# Mutating a nanobody against the toxin RelE1

RelE1 is a toxin from bacteria of the phylum Pseudomonadota, and the sequence used here may represent a single domain. The site approached by the nanobody (VHH) was mostly helical, mixing acidic and hydrophobic side chains, with contributions from a strand and loops.

Target sequence: MHRVLFTERARADLDRLHAFLDAKSPRAAKRAVQRIIEGIDLLALFPRSGVIVKGDLRNAFIRFGHSRYVVRYKIDADTVLITRIWHGKEARK

Starting nanobody: QVQLQESGGGLVQPGGSLRLSCAASGSDADLNLMGWYRQPPGKQREWVATITVTGRTYYADSVKGRFAISRDNAKNTVYLQMNDLKPEDTAVYYCNAKRLGRESWGQGTQVTVSS

Predicted structure:
Amino acid sequence: MHRVLFTERARADLDRLHAFLDAKSPRAAKRAVQRIIEGIDLLALFPRSGVIVKGDLRNAFIRFGHSRYVVRYKIDADTVLITRIWHGKEARK
Amino acid sequence: QVQLQESGGGLVQPGGSLRLSCAASGSDADLNLMGWYRQPPGKQREWVATITVTGRTYYADSVKGRFAISRDNAKNTVYLQMNDLKPEDTAVYYCNAKRLGRESWGQGTQVTVSS
């Protein structure tokens, strides 16, 4: 069983996404953030479910409505480290 | 942080059924990924079942088809219906809540399956 940890950048990413969505629709923002959090928390059970990007880095994809969110993470021993989170229309490499 | 309290454990014969309950309290209790784990005698704690906020369920292979996890978000309670119980299901069962890297555990409830 894996622990899930966040970098400072990943926490800031989640806050930025929440604020952006909330400005458009508070109800939709709540639902979208909840779906993103659910996908992240499931990585404690299924850490290898994301697509390998490079080395130990993986992307998990979370859909909400017509949007897709990307969670970048890596697995280190018994830890899943969330490094970045972004909206699928953002350029993130 | 949520607080969790399990109930419903006990002694049951092989082939019998039990329903475990886990009452959750605290802020954002309904926003947690909820699950059941068990610790058999002399063994490490192992995952049993998980239910998401939106109602998706996941099961360990050893219990698939026999156990059913459900949740009632209005009551902040998670249930584990255990059917066709076997001696190897004997364990302390723990409720677990996860959100954003935080975990909460209940105190555990004993399930004993014995003739």
């Amino acid at each position: 069983m894996h622990r899930v940890l966040f970098t400072e950048r990943a926490r800031a990413d989640l806050d930025r996404l929440h604020a952006f969505l909330d400005a458009k629709s508070p109800r939709a923002a709540k639902r979208a953030v909840q779906r993103i959090i659910e996908g992240i928390d499931l990585l404690a059970l299924f850490p290898r479910s994301g697509v390998i990007v490079k080395g130990d880095l993986r992307n998990a994809f979370i859909r909400f409505g017509h949007s897709r969110y990307v969670v970048r993470y890596k697995i280190d021993a018994d830890t899943v480290l969330i490094t970045r989170i972004w909206h699928g229309k953002e350029a993130r490499k | 942080q949520v607080q969790l309290q399990e109930s419903g454990g006990g002694l049951v014969q092989p082939g019998g059924s039990l329903r475990l309950s886990c009452a959750a309290s605290g802020s954002d209790a309904d926003l947690n990924l909820m699950g059941w784990y068990r610790q058999p005698p002399g063994k490490q704690r192992e995952w049993v079942a998980t239910i998401t906020v939106t109602g998706r369920t996941y099961y360990a292979d050893s219990v698939k088809g026999r156990f059913a996890i459900s949740r009632d978000n209005a009551k902040n309670t998670v249930y584990l219906q255990m059917n066709d119980l076997k001696p190897e299901d004997t364990a302390v069962y723990y409720c677990n809540a996860k959100r954003l890297g935080r975990e909460s555990w209940g105190q555990g409830t004993q399930v004993t399956v014995s003739s």

All structures and changes in binding came from computation, with none measured in the laboratory. Residues are numbered sequentially along each chain, without an antibody numbering scheme.

In the starting model, the binder's three complementarity-determining regions (CDRs) lay along the target from Gln34 to Phe46, with support from the framework. Each candidate was made from the template, meaning the best design so far, and compared with it. The starting nanobody was the first template.

## Candidate 1: T52N

Binder Thr52, in CDR2, hydrogen-bonded to target Glu38 and rested against both Glu38 and Leu42. With asparagine there, the candidate ranked far lower and was dropped. No reliable bound structure emerged, so it is only an inference that the longer amide fitted less well than compact threonine.

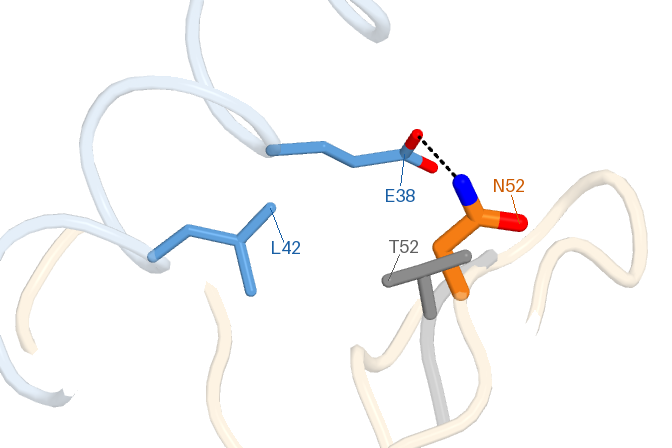
T52N beside target Glu38 and Leu42, with the old side chain in gray, the new one in orange and target residues in blue. These views use one predicted model apiece and draw its polar contacts as dashes; the text counts only contacts that most of the models share.

## Candidate 2: L100I

In CDR3, binder Leu100 nestled against target Phe6 and Ile37, while its backbone hydrogen-bonded to target Asp41. Isoleucine was predicted to be very harmful, and leucine stayed. The complex could not be modelled with confidence. Isoleucine is similarly hydrophobic but branches nearer the backbone, which suggests that shape mattered here.

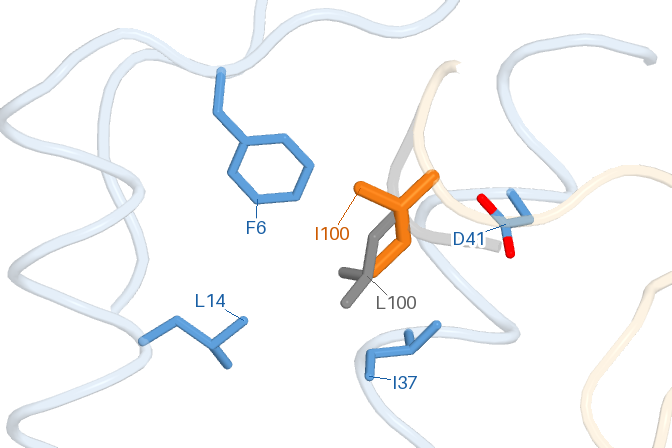
L100I with target Phe6, Leu14, Ile37 and Asp41.

## Candidate 3: T54W

Binder Thr54, in CDR2, only grazed target Arg35 and Glu38. Changing it to tryptophan made predicted affinity far lower, leaving the template unchanged. The binder's placement became uncertain, perhaps because this edge of the interface had no room for a large ring.

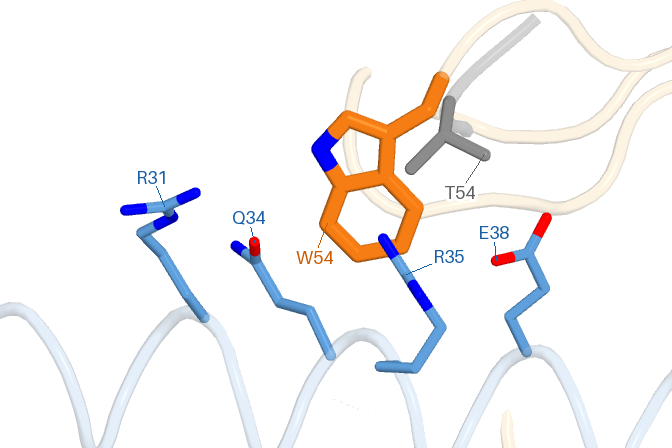
T54W near target Arg31, Gln34, Arg35 and Glu38.

## Candidate 4: T52I

Isoleucine replaced binder Thr52, the residue that touched target Leu42 and hydrogen-bonded to Glu38. This candidate ranked far lower and was discarded. It gave no dependable model of the complex. Since isoleucine keeps threonine's branching, the added bulk or the missing hydroxyl may have been responsible.

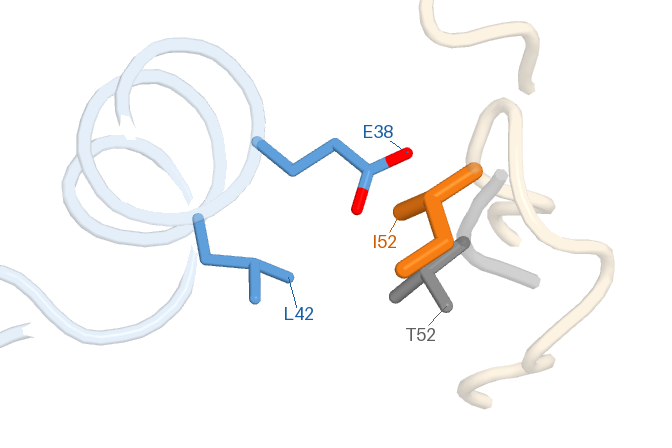
T52I with target Glu38 and Leu42.

## Candidate 5: R99W

Binder Arg99, in CDR3, lay against target Ile37. Tryptophan in its place was predicted to be very harmful, so arginine remained. The new contacts could not be established. Possibly a rigid ring could not follow the path taken by arginine's flexible chain.

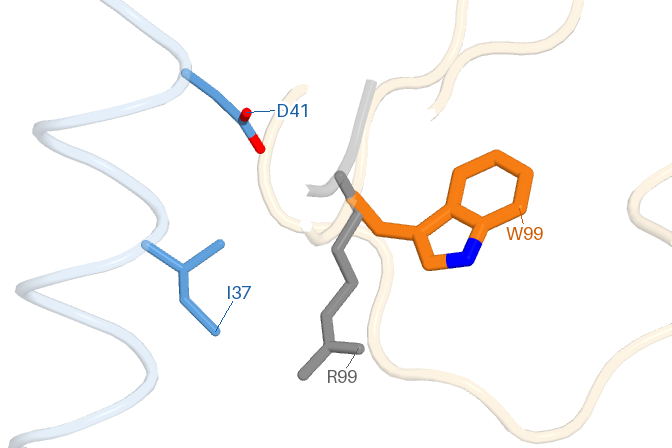
R99W beside target Ile37 and Asp41.

## Candidate 6: V53S/K98L

Binder Val53 in CDR2 touched target Gln34, and binder Lys98 in CDR3 touched target Ala44. With serine and leucine in their respective places, the candidate ranked higher and became the template.

Ser53 hydrogen-bonded to target Glu38 through both backbone and side chain, while Leu98 settled against target Asp41. Elsewhere, binder Glu103 reached target Met1, binder Leu100 lost target Phe6, and binder Arg56 came near the like-charged target Arg35. A hydroxyl is a good partner for a carboxylate, which may have helped, but neither mutation was tested alone.

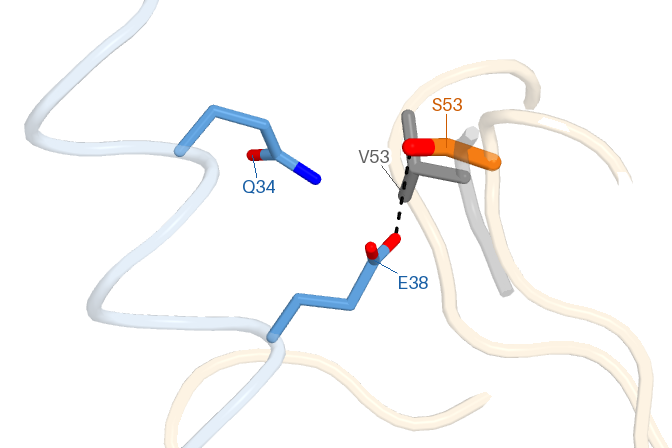
V53S with target Gln34 and Glu38.

## Candidate 7: L100T

Binder Leu100 now touched target Ile37 and held its backbone hydrogen bond to target Asp41. Predicted affinity was far lower with threonine, which was not kept.

The backbone bond survived, but neither Thr100 nor binder Arg99 contacted target Ile37. Binder Leu31 also lost a backbone bond to target Gln34, although binder Leu98 gained target Met1. Threonine was probably too short and polar to supply leucine's hydrophobic fit.

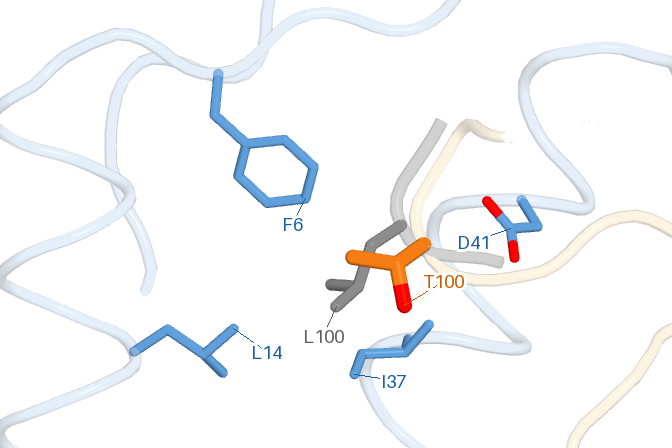
L100T among target Phe6, Leu14, Ile37 and Asp41.

## Candidate 8: L31N/L33N

Two CDR1 leucines became asparagines. Binder Leu31 had leaned on target Gln34 and bonded to it through the backbone, while binder Leu33 had covered target Asp41 and Leu42. The pair ranked far lower and was set aside.

Asn31 scarcely reached Gln34, and Asn33 traded its packing for a hydrogen bond to the backbone of target Glu38. In the binder's CDR2, Thr52 and Thr54 gained bonds to Glu38, Thr52 met target Leu42, and Ser53 lost its backbone bond. The new polar contacts apparently did not make up for the lost leucine packing.

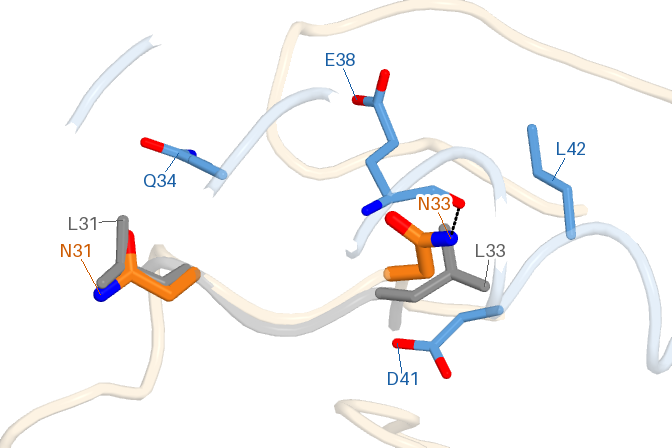
L31N/L33N with target Gln34, Glu38, Asp41 and Leu42.

## Candidate 9: L31Y/Y58F

Binder Leu31, the partner of target Gln34, became tyrosine. Binder Tyr58, which lay over target Leu42 and Phe46 from CDR2, became phenylalanine. Together they were predicted to be harmful, and the template stood.

Phe58 kept both contacts, but Tyr31 found no lasting partner. Binder Arg99 lost target Ile37, binder Thr52 gained target Leu42, and binder Arg56 was no longer near target Arg35. These changes cast suspicion on position 31, though the two effects were not separated.

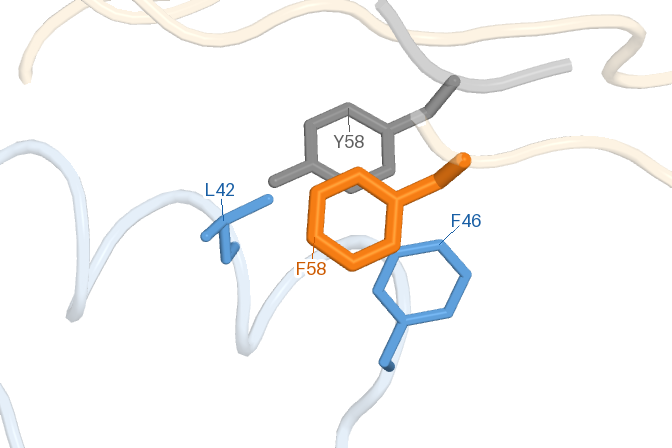
Y58F beside target Leu42 and Phe46.

## Candidate 10: T52V/Y58W/L100H

This candidate altered binder Thr52 (against target Glu38), Tyr58 (against target Leu42 and Phe46) and Leu100 (against target Ile37, with a backbone bond to Asp41). It ranked far lower and was dropped. With no trustworthy bound arrangement, contacts could not explain the loss or assign it to one mutation.

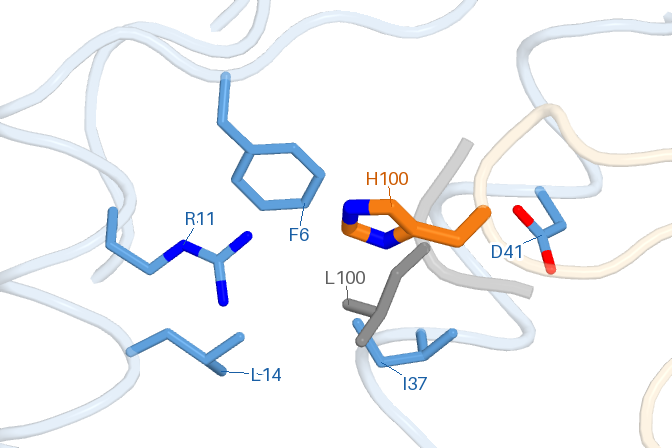
L100H with target Phe6, Arg11, Leu14, Ile37 and Asp41.

## Candidate 11: E103N

Binder Glu103, in CDR3, rested on target Met1. Asparagine gave higher predicted affinity and entered the template.

Asn103 only brushed Met1, while binder Trp105 of the framework now made contact with it. The shorter side chain may have allowed tryptophan to meet methionine, a good hydrophobic pairing. Removing a negative charge could also have suited a site containing target Glu38 and Asp41.

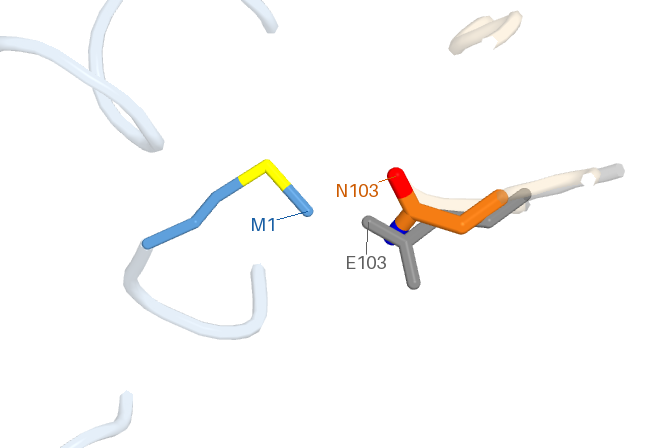
E103N beside target Met1.

## Candidate 12: D30S/L33S

In CDR1, binder Asp30 had no persistent contact, whereas binder Leu33 now spanned target Glu38, Asp41 and Leu42. The double serine mutant ranked lower and was not carried forward.

Neither serine engaged the target steadily. Binder Thr52 gained a hydrogen bond to target Glu38 and contact with Leu42, and binder Ser53 bonded to target Gln34. Losing Leu33's broad coverage of the helix was the likeliest cost.

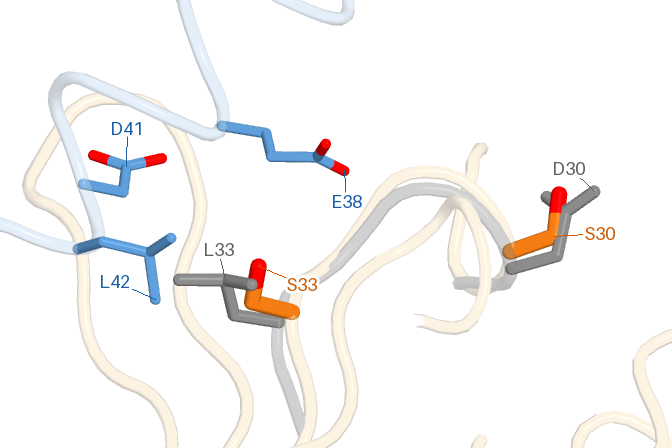
D30S/L33S with target Glu38, Asp41 and Leu42.

## Candidate 13: D30S/T54S/R102I

Binder Asp30 in CDR1 and Arg102 in CDR3 had no stable target partners, and binder Thr54 only skimmed target Glu38. Mutating all three was predicted to be helpful, and this candidate became the template.

Ser30 and Ile102 remained unengaged, and Ser54 still only skimmed Glu38, so contacts did not explain the gain. The presence of D30S here did, however, support L33S as the cause of the previous candidate's decline.

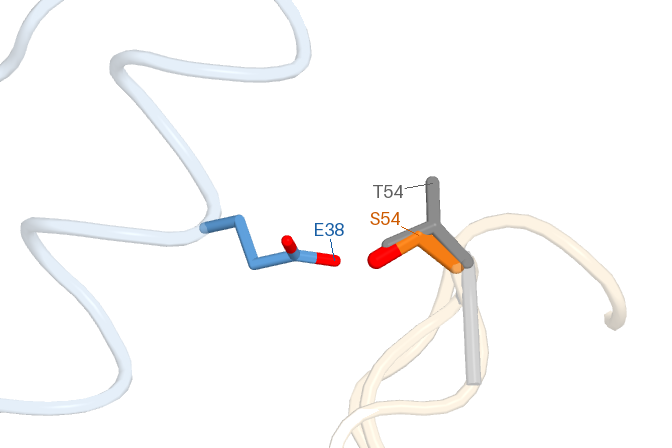
T54S near target Glu38.

## Candidate 14: L31N

Binder Leu31 still lay against target Gln34 and hydrogen-bonded to it through the backbone. With asparagine as the only change, predicted affinity was lower, and leucine was retained. Asn31 preserved both interactions, leaving no clear explanation in the contacts. Leucine may have offered a better nonpolar surface or better support for the loop.

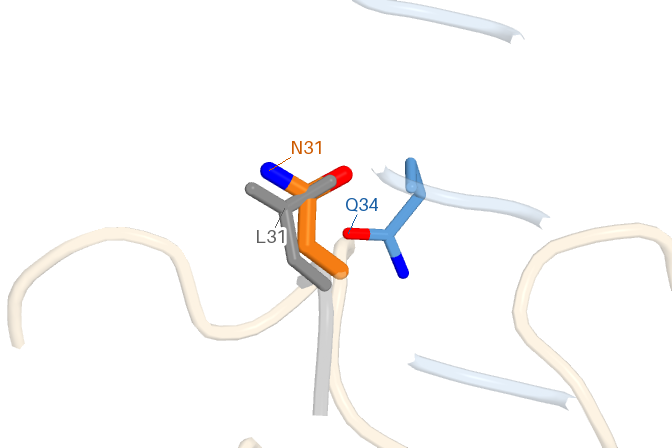
L31N beside target Gln34.

## Candidate 15: T52N/L100W/G101F

Binder Thr52 touched target Glu38, and binder Leu100 once again reached target Phe6 as well as Ile37. The backbones of Leu100 and its neighbor Gly101 both bonded to target Asp41. The triple mutant ranked far lower and was rejected.

Asn52 stayed against Glu38, and both backbone bonds persisted. Trp100 touched target Val33 and Ile37, while Phe101 spread over target Val4, Phe6, Ile40 and Asp41. Binder Asn103 gained target Met1, but binder Tyr37 lost it, binder Trp47 lost target Leu45, and binder Leu31 lost its bond to target Gln34. The bulkier CDR3 may have won local contacts by displacing the rest of the nanobody.

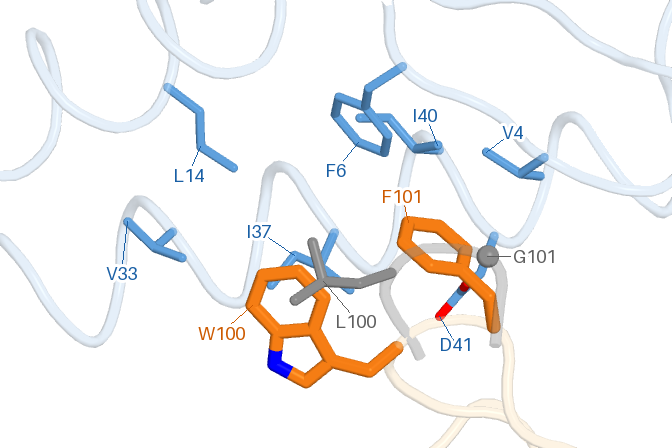
L100W/G101F with target Val4, Phe6, Leu14, Val33, Ile37, Ile40 and Asp41.

## Candidate 16: L31Y/L33I/Y58T

These mutations replaced binder Leu31 (on target Gln34), Leu33 (on target Glu38, Asp41 and Leu42) and Tyr58 (on target Leu42 and Phe46). The combination was predicted to be very harmful, and the template was kept. No convincing complex was obtained. Reshaping three packing residues at once probably spoiled the fit, though their individual shares were unknown.

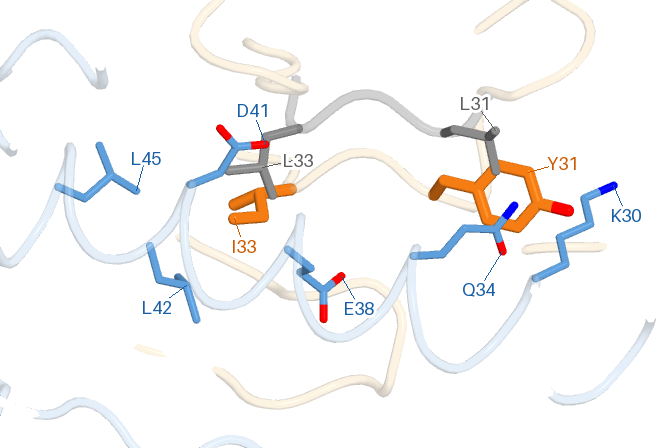
L31Y/L33I with target Lys30, Gln34, Glu38, Asp41, Leu42 and Leu45.

## The final design

Candidate 13 was the best overall. It carried D30S/V53S/T54S/K98L/R102I/E103N, ranked far higher than the starting nanobody and had a confidently predicted interface.

Final sequence: QVQLQESGGGLVQPGGSLRLSCAASGSDASLNLMGWYRQPPGKQREWVATITSSGRTYYADSVKGRFAISRDNAKNTVYLQMNDLKPEDTAVYYCNALRLGINSWGQGTQVTVSS

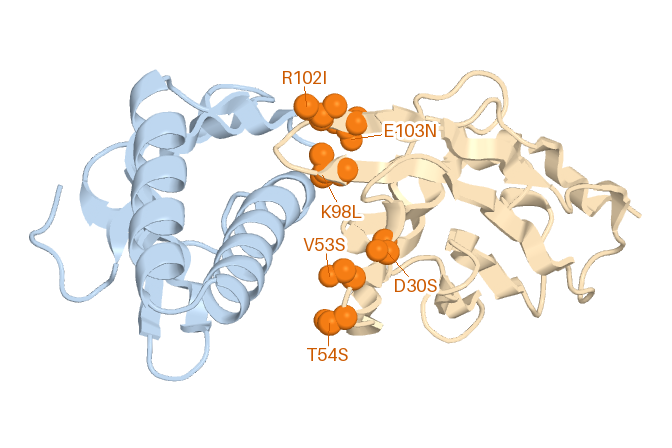
The final complex, with the target in pale blue, the binder in pale orange and side chains that differ from the start as orange spheres.

## What RelE1 wants from a binder

The predictions favored leucine at three binder positions: 31 against target Gln34, 33 across target Glu38, Asp41 and Leu42, and 100 against target Phe6 and Ile37. The backbones of binder Leu100 and Gly101 supplied hydrogen bonds to Asp41, and flexible binder Arg99 reached Gln34 and Ile37. Near target Glu38, the favored binder residues were small and carried hydroxyls: Thr52, Ser53 and Ser54. Ser53 arrived together with binder Leu98, which lay against target Asp41.

Binder aromatics covered the remaining hydrophobic surface, with Trp47 on target Leu45 and Phe46, Tyr58 on target Leu42 and Phe46, and Tyr37 and Trp105 on target Met1. Of these, only Tyr58 was varied, and never alone. At binder position 103, neutral asparagine was preferred to glutamate.

The predictions argued against replacing binder Thr52, putting tryptophan at 54 or 99, or exchanging the leucines at 31, 33 and 100 for polar or differently shaped residues. They favored modest changes around this core, since candidates that gained contacts while giving up its packing ranked lower.